The binder covers a mostly helical surface of MTERF1, the chloroplast transcription termination factor MTEF1 of Arabidopsis thaliana. Serine and threonine side chains lie among leucines and valines there, along with charged glutamates and arginines.

Target sequence: AGETSDTGILFREKLIYLQDLNVDPHKALRVNPSLRSAPISSVVSVETLLSSTGLSRPAVGRILDMFPDLLTSDPESEILPVLRFLSNEISISEQDIPKSISRCPRLLISSVDYQLRPALTFLKTLGFVGRDTITSRNTVLLVSNVERTLIPKIEYLEEGLGFTREEVAKMVVRSPALLTYSVDNNLVPKVEFFIEEMRGDVKELKRFPQYFSFSLERKIKPRHRLLKEHGILMPLSEMLKVSDGQFNHWLLELRLRSAERR

Starting antibody Fv: VH: QVQLVESGGGVVRPGRSLRLSCAASGFTFSSYGINWVRQAPGKGLEWVAIISYDGSNKYYRDSVKGRFTISRDDSKNTLYLQMNSLRTEDTAVYYCARHRYFWSGYKTYGMDVWGLGTTVTVSS VL: DIVMTQSPLSLSVTPGEPASISCRSSQSLLHSNGYNYLDWYLQKPGHSPQLLIYLGSYRASGVPDRFSGSGSGTEYTLKISRVEAEDVGVYYCMQALQTPFTFGQGTKLEIK

Computed backbone of the complex, before any changes:
């Protein structure tokens, strides 16, 4: 800010404005000390730009509370380029822009040139093109660092599971959520359980990558235990795609057949 | 340094055409929607038309719809108003006015930069 | 079309005294997103209009804090806490909710 406006009265007006917007002013000042000296007109300009996307005032407030550094951002040079990127390069409709921002507010603090466009370029090399291109539903992939986040996940699927780059690309295009899972905390434990406890063939993971979307503790392990107790062999898709109700109904039916044969 | 300058006004007979221009400088023209607003002699302000930042949405007041066409050329930082079939009631000073943070749609967030105006007189 | 009605149409004020201008719309300008789409403009003699207030109560950059906007729905007020000689001109409200955007008739402010 080129103007000092932080007298007692003017500072209190800024705090009242933030409170009216449902932004915690003490948290905002801790995260963004520059806010103390920023003119209120500059802060209001950020709200105005965000609202122009179609976001409601409460949604704008939630985003600014989550990312207080935005309160001192220059709307034209720092925020508007992101909005133009989403509209022109991702081709997200006017109706879907506020939904995309709400799903991934981090987009607003990301550099188009140093983060968003490089991520988009990399994802295109995997096959996120044409009908399989990035949409408003998976823009979270664009805020992931290519070298530190995306590439290590691709490399684990190639090297850790023995798949070709082409096979991995097809898997992630079909199931983009794969690029959001932690290698150490999700992929590895689920692969280890599948190979070591379920004695599975890794080629089945290529056919059914949705395996990684299911809870290891709440769904995979309990269902495997029940199938093992009854000596049943079942493909992953049959084991996991059905609801708990359908799965339990099948088990009850099998147990009744077993009891009848005795 | 932010500036809008209109030109192309003049005196014409009813039924003729004029093309108004609005030259922009000092800001990223392609990021903003722009309006035309007019003011007849001794009268109040009257909104005429708006074009969105990317040119994809254009809206007009009913009395000029079908006769006036708003357009933009971002390579020249210029807004245009093509006025056909002019009528005496189109006589006015015409202003171009920038929408403040008008990213998309038709809602305005204030017209924060105005040109000086160009005079159009339609008389027999 | 949304009709905008200003009152008074003319106002004569002693310097240093407050002034108040009312604007009524034929339908609510409060959008479901929580914003009131109402602007105030000042046109000084011989000049182009300038933005004072947008979204009902937000002051435009560079506008003195003696100007304030209030109201919601169909009723809006522009207040000047202490009128100065430079405030002379015609004040317009404008609904910014939907095209065609429409102005009030204008309120001419003069100094006594």
């Amino acid at each position: 800010a080129g103007e000092t406006s932080d007298t007692g009265i003017l500072f209190r007006e800024k705090l009242i404005y933030l409170q009216d917007l449902n932004v915690d002013p003490h948290k905002a000042l801790r995260v963004n000390p520059s806010l103390r000296s920023a003119p209120i007109s500059s802060v209001v300009s950020v709200e105005t730009l965000l609202s122009s996307t179609g976001l409601s005032r409460p949604a704008v407030g939630r985003i600014l509370d989550m990312f207080p550094d935005l309160l001192t951002s220059d709307p034209e040079s720092e925020i508007l380029p992101v909005l133009r990127f989403l509209s022109n390069e991702i081709s997200i409709s006017e109706q879907d822009i506020p939904k995309s921002i709400s799903r991934c507010p981090r987009l607003l603090i990301s550099s188009v040139d140093y983060q968003l466009r490089p991520a988009l370029t990399f994802l295109k090399t995997l096959g996120f093109v044409g009908r399989d291109t990035i949409t408003s539903r998976n823009t979270v992939l664009l805020v992931s660092n290519v070298e530190r986040t995306l590439i290590p996940k691709i490399e684990y699927l190639e090297e850790g599971l023995g798949f070709t780059r082409e096979e991995v690309a097809k898997m992630v295009v079909r199931s983009p959520a794969l690029l959001t899972y932690s290698v150490d905390n999700n992929l590895v434990p689920k692969v280890e359980f599948f190979i070591e406890e379920m004695r599975g063939d890794v080629k089945e993971l290529k056919r059914f990558p949705q395996y990684f979307s299911f809870s290891l503790e709440r769904k995979i392990k309990p269902r495997h235990r029940l199938l093992k107790e009854h000596g049943i062999l079942m493909p992953l898709s049959e084991m996991l795609k059905v609801s708990d109700g359908q799965f339990n109904h099948w088990l009850l039916e099998l147990r009744l057949r077993s009891a009848e044969r005795r | 340094q932010v500036q809008l300058v209109e030109s192309g006004g003049g005196v014409v007979r009813p039924g003729r055409s004029l093309r108004l221009s609005c030259a922009a400088s000092g800001f990223t023209f392609s990021s903003y929607g722009i309006n035309w607003v007019r003011q007849a002699p001794g009268k109040g302000l009257e909104w005429v038309a708006i074009i969105s930042y990317d040119g994809s949405n254009k809206y007009y007041r009913d009395s000029v719809k079908g006769r006036f066409t708003i357009s933009r050329d971002d390579s020249k930082n210029t807004l245009y108003l093509q006025m056909n079939s002019l009528r005496t009631e189109d006589t006015a000073v015409y202003y171009c006015a920038r929408h403040r943070y008008f990213w998309s749609g038709y809602k305005t967030y204030g017209m924060d930069v105005w040109g000086l105006g160009t005079t159009v007189t339609v008389s027999s | 079309d949304i009709v905008m009605t200003q009152s008074p149409l003319s106002l004569s004020v002693t310097p240093g005294e407050p002034a108040s201008i009312s604007c009524r719309s034929s339908q609510s300008l409060l959008h479901s997103n929580g914003y009131n789409y109402l602007d105030w403009y000042l046109q000084k003699p011989g000049h182009s209009p300038q933005l004072l207030i947008y979204l009902g109560s937000y002051r435009a950059s560079g506008v003195p804090d003696r100007f304030s906007g209030s109201g919601s729905g169909t009723e809006y007020t522009l207040k000047i806490s202490r009128v100065e000689a430079e405030d002379v001109g015609v004040y317009y409200c404008m609904q910014a909710l939907q095209t065609p955007f429409t102005f009030g008739q204008g309120t001419k402010l003069e100094i006594k």

All structures and binding outcomes here are computational predictions, with no experimental measurement behind them. Binder residues carry H: for the heavy chain or L: for the light chain and are numbered sequentially along each; target residues have no prefix. Each round is compared with the baseline, the best design so far.

Round 1 makes H:S31N + H:Y109F + L:L55W and ranks lower than the start. Originally, H:Ser31 in CDR-H1 touches Leu80 and hydrogen-bonds to Arg84, H:Tyr109 in CDR-H3 rests on Thr48, Ser51 and Ser52, and L:Leu55 in CDR-L2 has no steady contact. The variant cannot be placed reliably, so contacts cannot single out a cause.

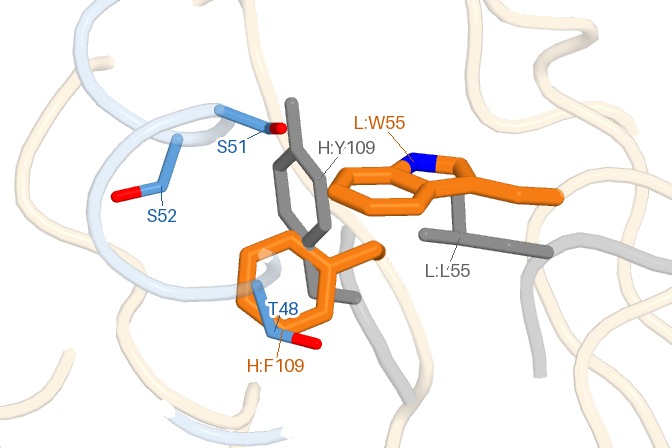
H:Y109F and L:L55W near Thr48, Ser51 and Ser52, with old side chains gray, new ones orange and target residues blue. Here and below, any dashes link polar atoms that lie close in one sampled model; some don't hold up in repeat predictions, and the text doesn't count them.

Round 2, H:S30D + H:Y109F, ranks level with the start and is not kept. In CDR-H1, H:Asp30 trades a backbone hydrogen bond to Arg84 for a salt bridge. H:Phe109 stays against Ser51 and Ser52 but, lacking a hydroxyl, loses the bond to the Ser51 backbone. Gain and loss may cancel.

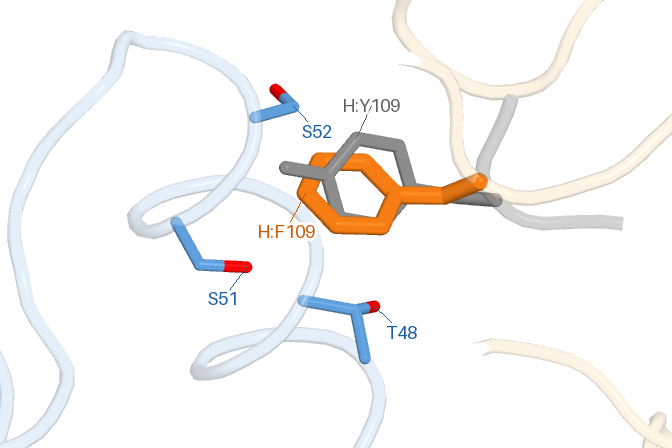
H:Y109F beside Thr48, Ser51 and Ser52.

With L:Y58K, round 3 ranks lower. In CDR-L2, L:Tyr58 lies against Val44 and Glu47 and hydrogen-bonds to Glu47 and Arg57. Lysine might pair with the glutamate, yet no dependable binding arrangement emerges. A neutral ring with a hydroxyl plausibly suits this mixed-charge patch better than a flexible cation.

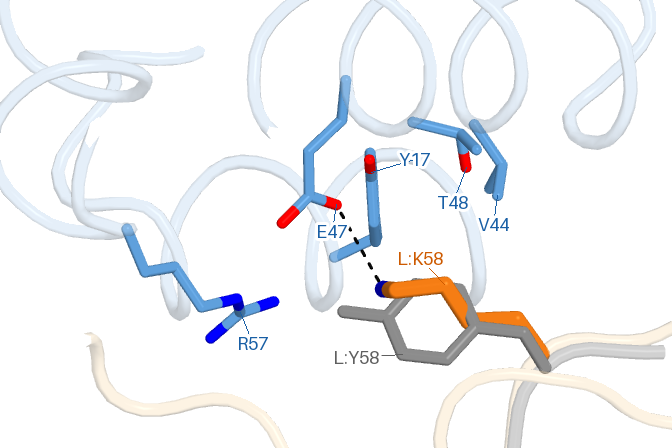
L:Y58K with Val44, Glu47, Thr48 and Arg57.

Round 4 combines H:S30D + H:S31N + H:Y53W, ranks higher and becomes the baseline. H:Asp30 and H:Asn31 preserve their predecessors' contacts. In CDR-H2, the hydrogen bond from H:Tyr53 to Ser87 gives way to a tryptophan spread across Arg84, Ser87 and Asn88. Broader packing is a reasonable explanation, though the credit belongs to the substitutions as a group.

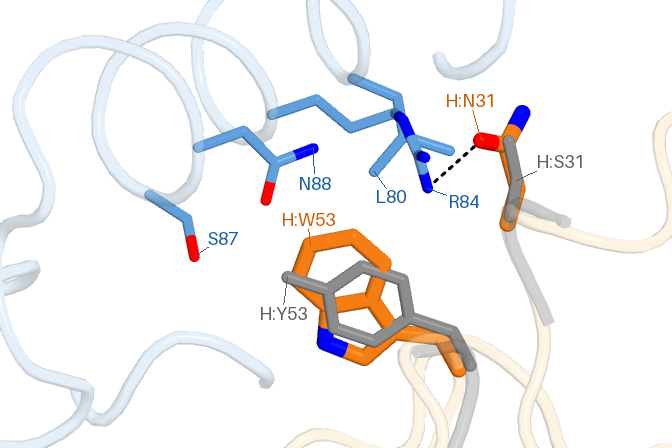
H:Y53W and H:S31N among Leu80, Arg84, Ser87 and Asn88.

In round 5, H:G110A + L:L55W ranks lower. Neither glycine nor alanine at this CDR-H3 position steadily contacts the target. L:Leu55 only grazes Thr48, whereas L:Trp55 presses on Thr48 and Ser51, and nearby L:Tyr58 loses its packing against Glu47. The bulky ring may disturb its neighbors, or alanine may strain the loop.

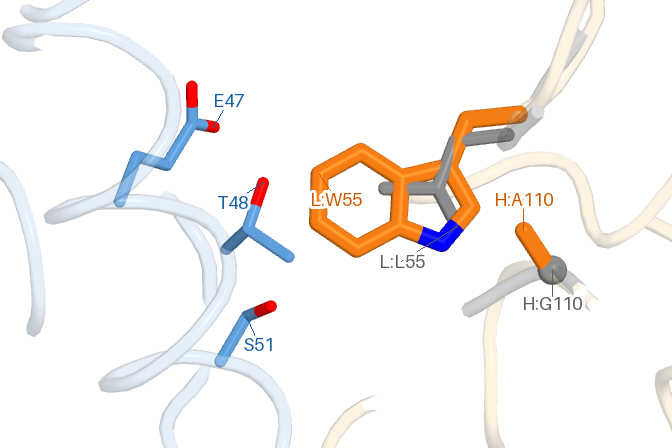
L:L55W and H:G110A with Glu47, Thr48 and Ser51.

Round 6 rewrites CDR-H1 with H:D30Y + H:N31W + H:Y32R, and the design ranks lower. The new aromatics lean on Arg84 where the smaller residues hydrogen-bonded to it, and H:Trp53 loses its packing there. H:Arg32 replaces tyrosine's hydrogen bond and packing at Glu76 with a salt bridge. Arg84 may be better served by compact polar partners in this loop.

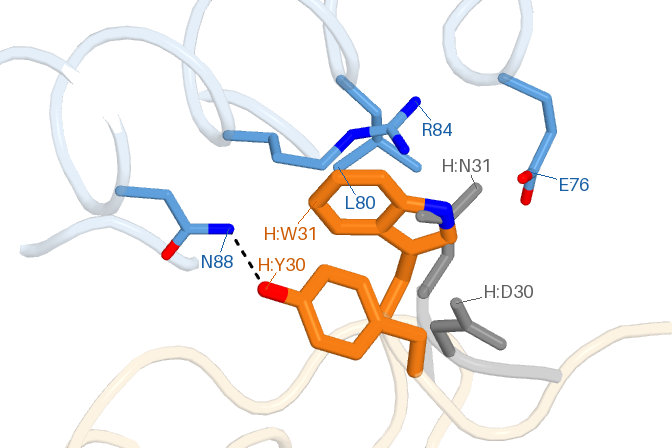
H:N31W and H:D30Y with Glu76, Leu80, Arg84 and Asn88.

H:F102I + H:S104T, both in CDR-H3, ranks far lower in round 7. H:Phe102 has no steady target contact, while H:Ser104 nestles against Glu94 and hydrogen-bonds to it. The variant has no trustworthy placement. Both new side chains branch close to the backbone and could reshape the loop, but their effects are not separated.

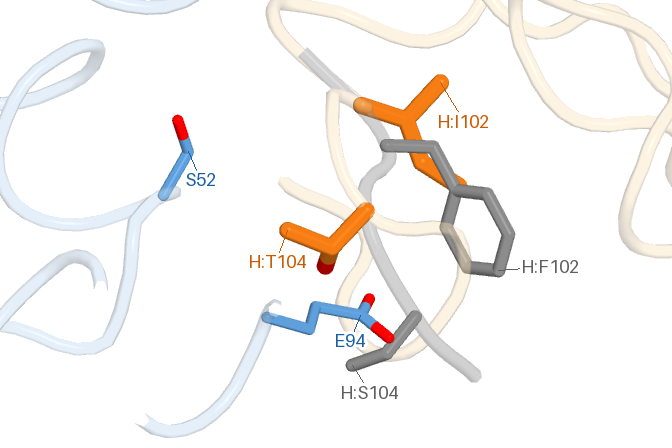
H:S104T and H:F102I with Ser52 and Glu94.

Round 8 brings H:D54N + H:N57S + H:R100P + H:Y101W + H:F102I, which ranks slightly higher and is carried forward. In CDR-H2, H:Ser57 turns a glancing contact with Glu94 into a hydrogen bond, and H:Asn54 removes a negative charge near that glutamate. In CDR-H3, H:Pro100 gives up arginine's bond to Thr48, while H:Trp101 extends tyrosine's packing from Leu49 to Leu80, as a larger hydrophobic ring can. Any of these may contribute. H:Ile102 has no steady contact, and its acceptance here casts suspicion on H:S104T in round 7.

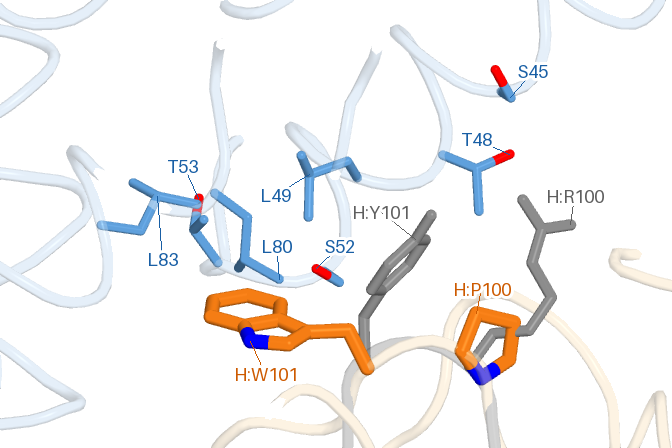
H:Y101W and H:R100P near Ser45, Thr48, Leu49 and Leu80.

Round 9, H:W103F + H:Y109F + L:L55W, ranks about the same, so the baseline stands. In CDR-H3, H:Trp103 touches Thr53, Ser87 and Ile97; phenylalanine keeps Thr53 and otherwise shifts to Leu83 and Glu94. H:Phe109 adds Ser52, and L:Trp55 reaches Thr48 and Ser51. Contacts that H:Asp30 and H:Trp53 lose with Arg84 may offset these additions.

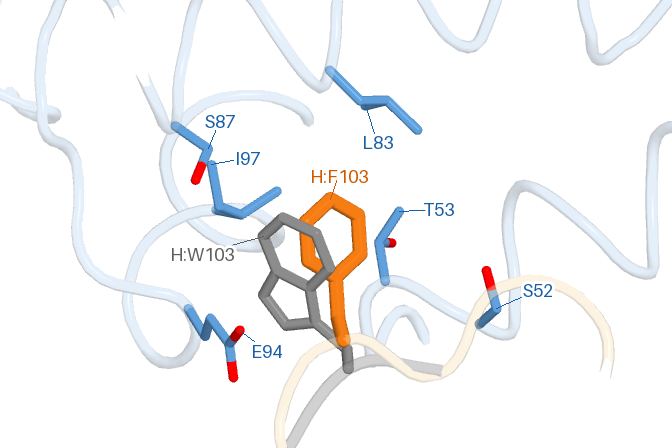
H:W103F among Thr53, Leu83, Ser87, Glu94 and Ile97.

In round 10, H:V113I + L:L55W probably ranks lower and is set aside. Neither valine nor isoleucine at this CDR-H3 position steadily meets the target. L:Trp55 gains Glu47, Thr48 and Ser51, but H:Tyr109 leaves Thr48 and the salt bridge from H:Asp30 to Arg84 disappears. New packing seems to come at a cost elsewhere.

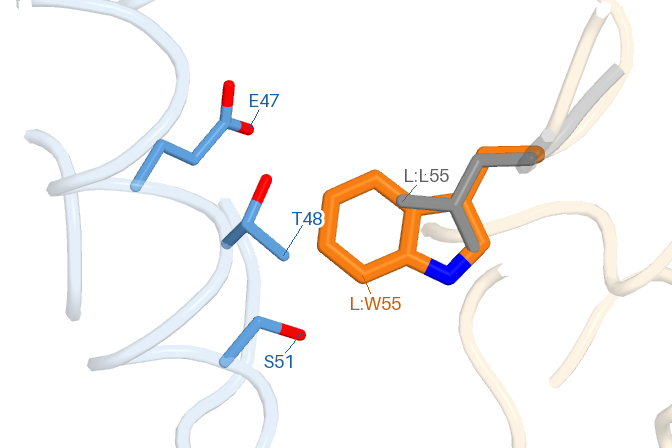
L:L55W beside Glu47, Thr48 and Ser51.

Round 11 pairs H:S56G + H:W103F and ranks far lower. In the baseline, H:Ser56 of CDR-H2 hydrogen-bonds to Glu94 and H:Trp103 sits against Thr53, Ser87 and Ile97; the variant's position is too uncertain to interpret. Since H:W103F is tolerated in round 9, losing the serine hydroxyl or loosening the loop with glycine is the likelier cause, perhaps in combination with the smaller ring.

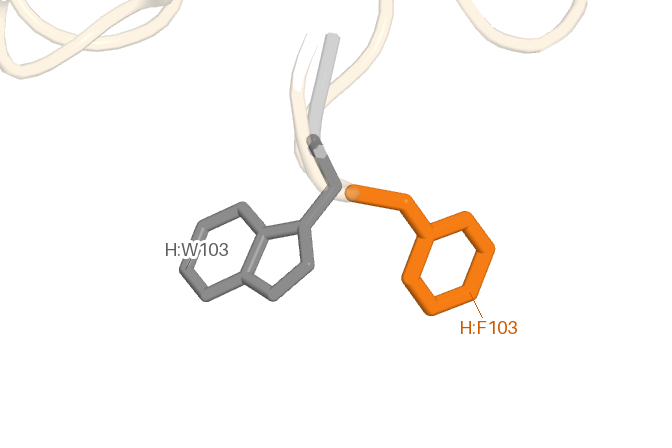
H:W103F, with the old binder laid onto the new pose.

The single substitution H:Y32H ranks slightly higher in round 12 and joins the baseline. Tyrosine touches and hydrogen-bonds to Glu76, whereas histidine makes no steady target contact. H:Thr28 bonds to Glu76 instead, suggesting that the smaller ring lets another part of CDR-H1 approach the carboxylate.

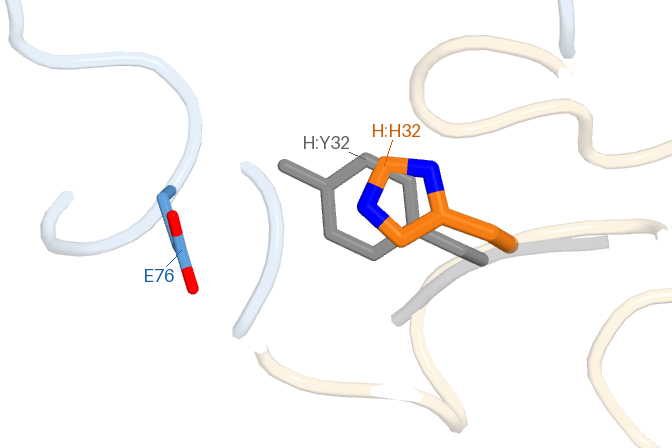
H:Y32H with Glu76.

Round 13 tries L:G34E, which leaves the rank essentially unchanged and is not adopted. The CDR-L1 glycine brushes Arg57, while glutamate settles against Pro58 without forming a salt bridge to that arginine. An opposite charge nearby does not guarantee pairing.

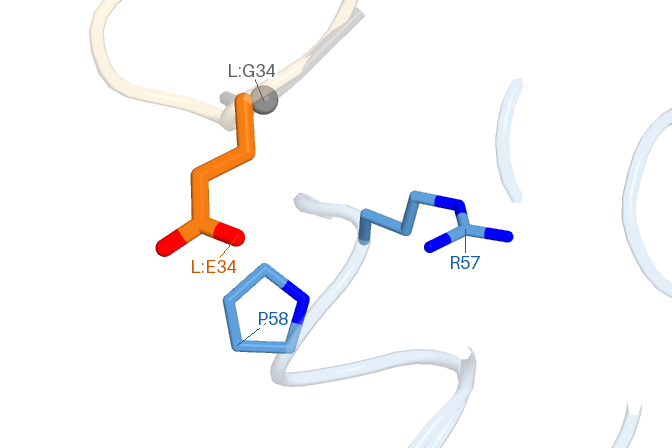
L:G34E beside Arg57 and Pro58.

In round 14, H:H32Y + H:M111F ranks on a par with the baseline, which stays. The restored tyrosine regains Glu76 as H:Thr28 lets go, and neither methionine nor phenylalanine at the CDR-H3 position has a steady contact. Together with round 12, this suggests that the two ways of engaging Glu76 differ only modestly.

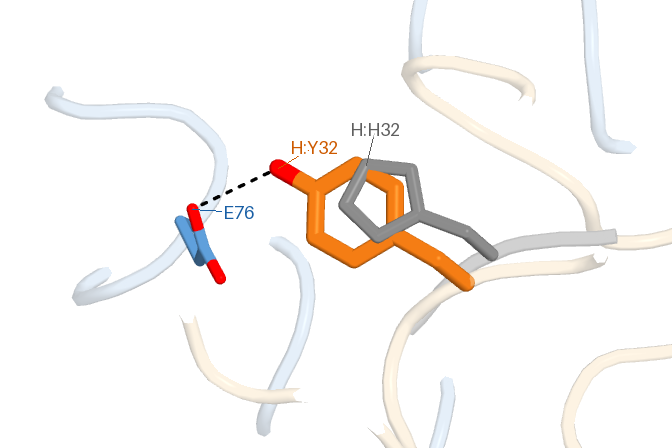
H:H32Y with Glu76.

Round 15 tests L:L55W alone, and it ranks lower. Tryptophan again covers Thr48 and Ser51, where leucine has no steady contact, and further contacts appear elsewhere. These gains do not explain the decline, but here the penalty can be assigned to this substitution.

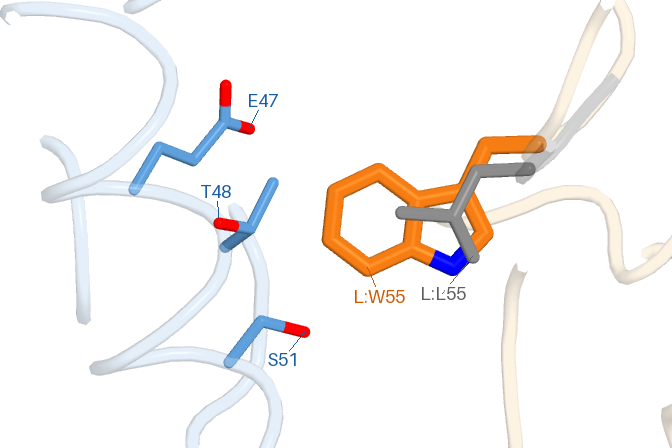
L:L55W with Glu47, Thr48 and Ser51.

The best design is the one from round 12, carrying H:S30D + H:S31N + H:Y32H + H:Y53W + H:D54N + H:N57S + H:R100P + H:Y101W + H:F102I with an unchanged light chain. It ranks far higher than the start, and its interface is predicted with moderate confidence.

Final sequence: VH: QVQLVESGGGVVRPGRSLRLSCAASGFTFDNHGINWVRQAPGKGLEWVAIISWNGSSKYYRDSVKGRFTISRDDSKNTLYLQMNSLRTEDTAVYYCARHPWIWSGYKTYGMDVWGLGTTVTVSS VL: DIVMTQSPLSLSVTPGEPASISCRSSQSLLHSNGYNYLDWYLQKPGHSPQLLIYLGSYRASGVPDRFSGSGSGTEYTLKISRVEAEDVGVYYCMQALQTPFTFGQGTKLEIK

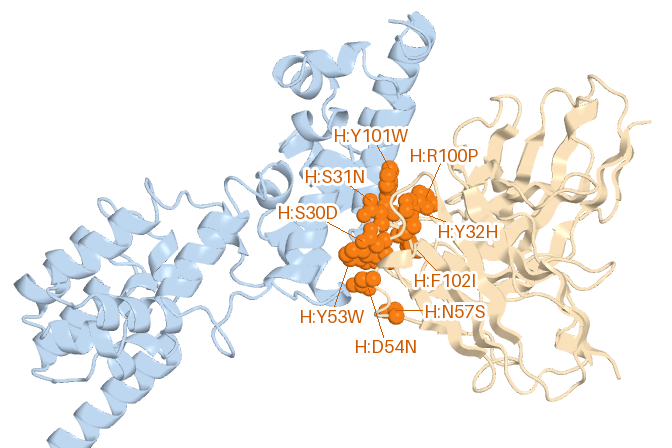
The whole final complex, with the target pale blue, the binder pale orange and side chains that differ from the start as orange spheres.

Against this target, the predictions favor compact polar side chains in CDR-H1: H:Asp30 and H:Asn31 for Arg84, and H:Thr28 and H:Asn31 for Glu76. They favor broad aromatics at H:Trp53, over Arg84 and Ser87, and at H:Trp101, over Leu49 and Pro75, although both arrive with other substitutions. Near Glu94, the small hydroxyl side chains of H:Ser56 and H:Ser104 appear worth preserving. L:Tyr35 and L:Tyr58 supply rings and hydroxyls around Glu47 and Arg57, L:Asn33 pairs with the Arg57 backbone, and H:Tyr109 covers Thr48 and Ser52.

The predictions disfavor lysine in place of L:Tyr58, tryptophan in place of L:Leu55, and a CDR-H1 loaded with bulky residues. Extra contact alone is a poor guide to predicted binding.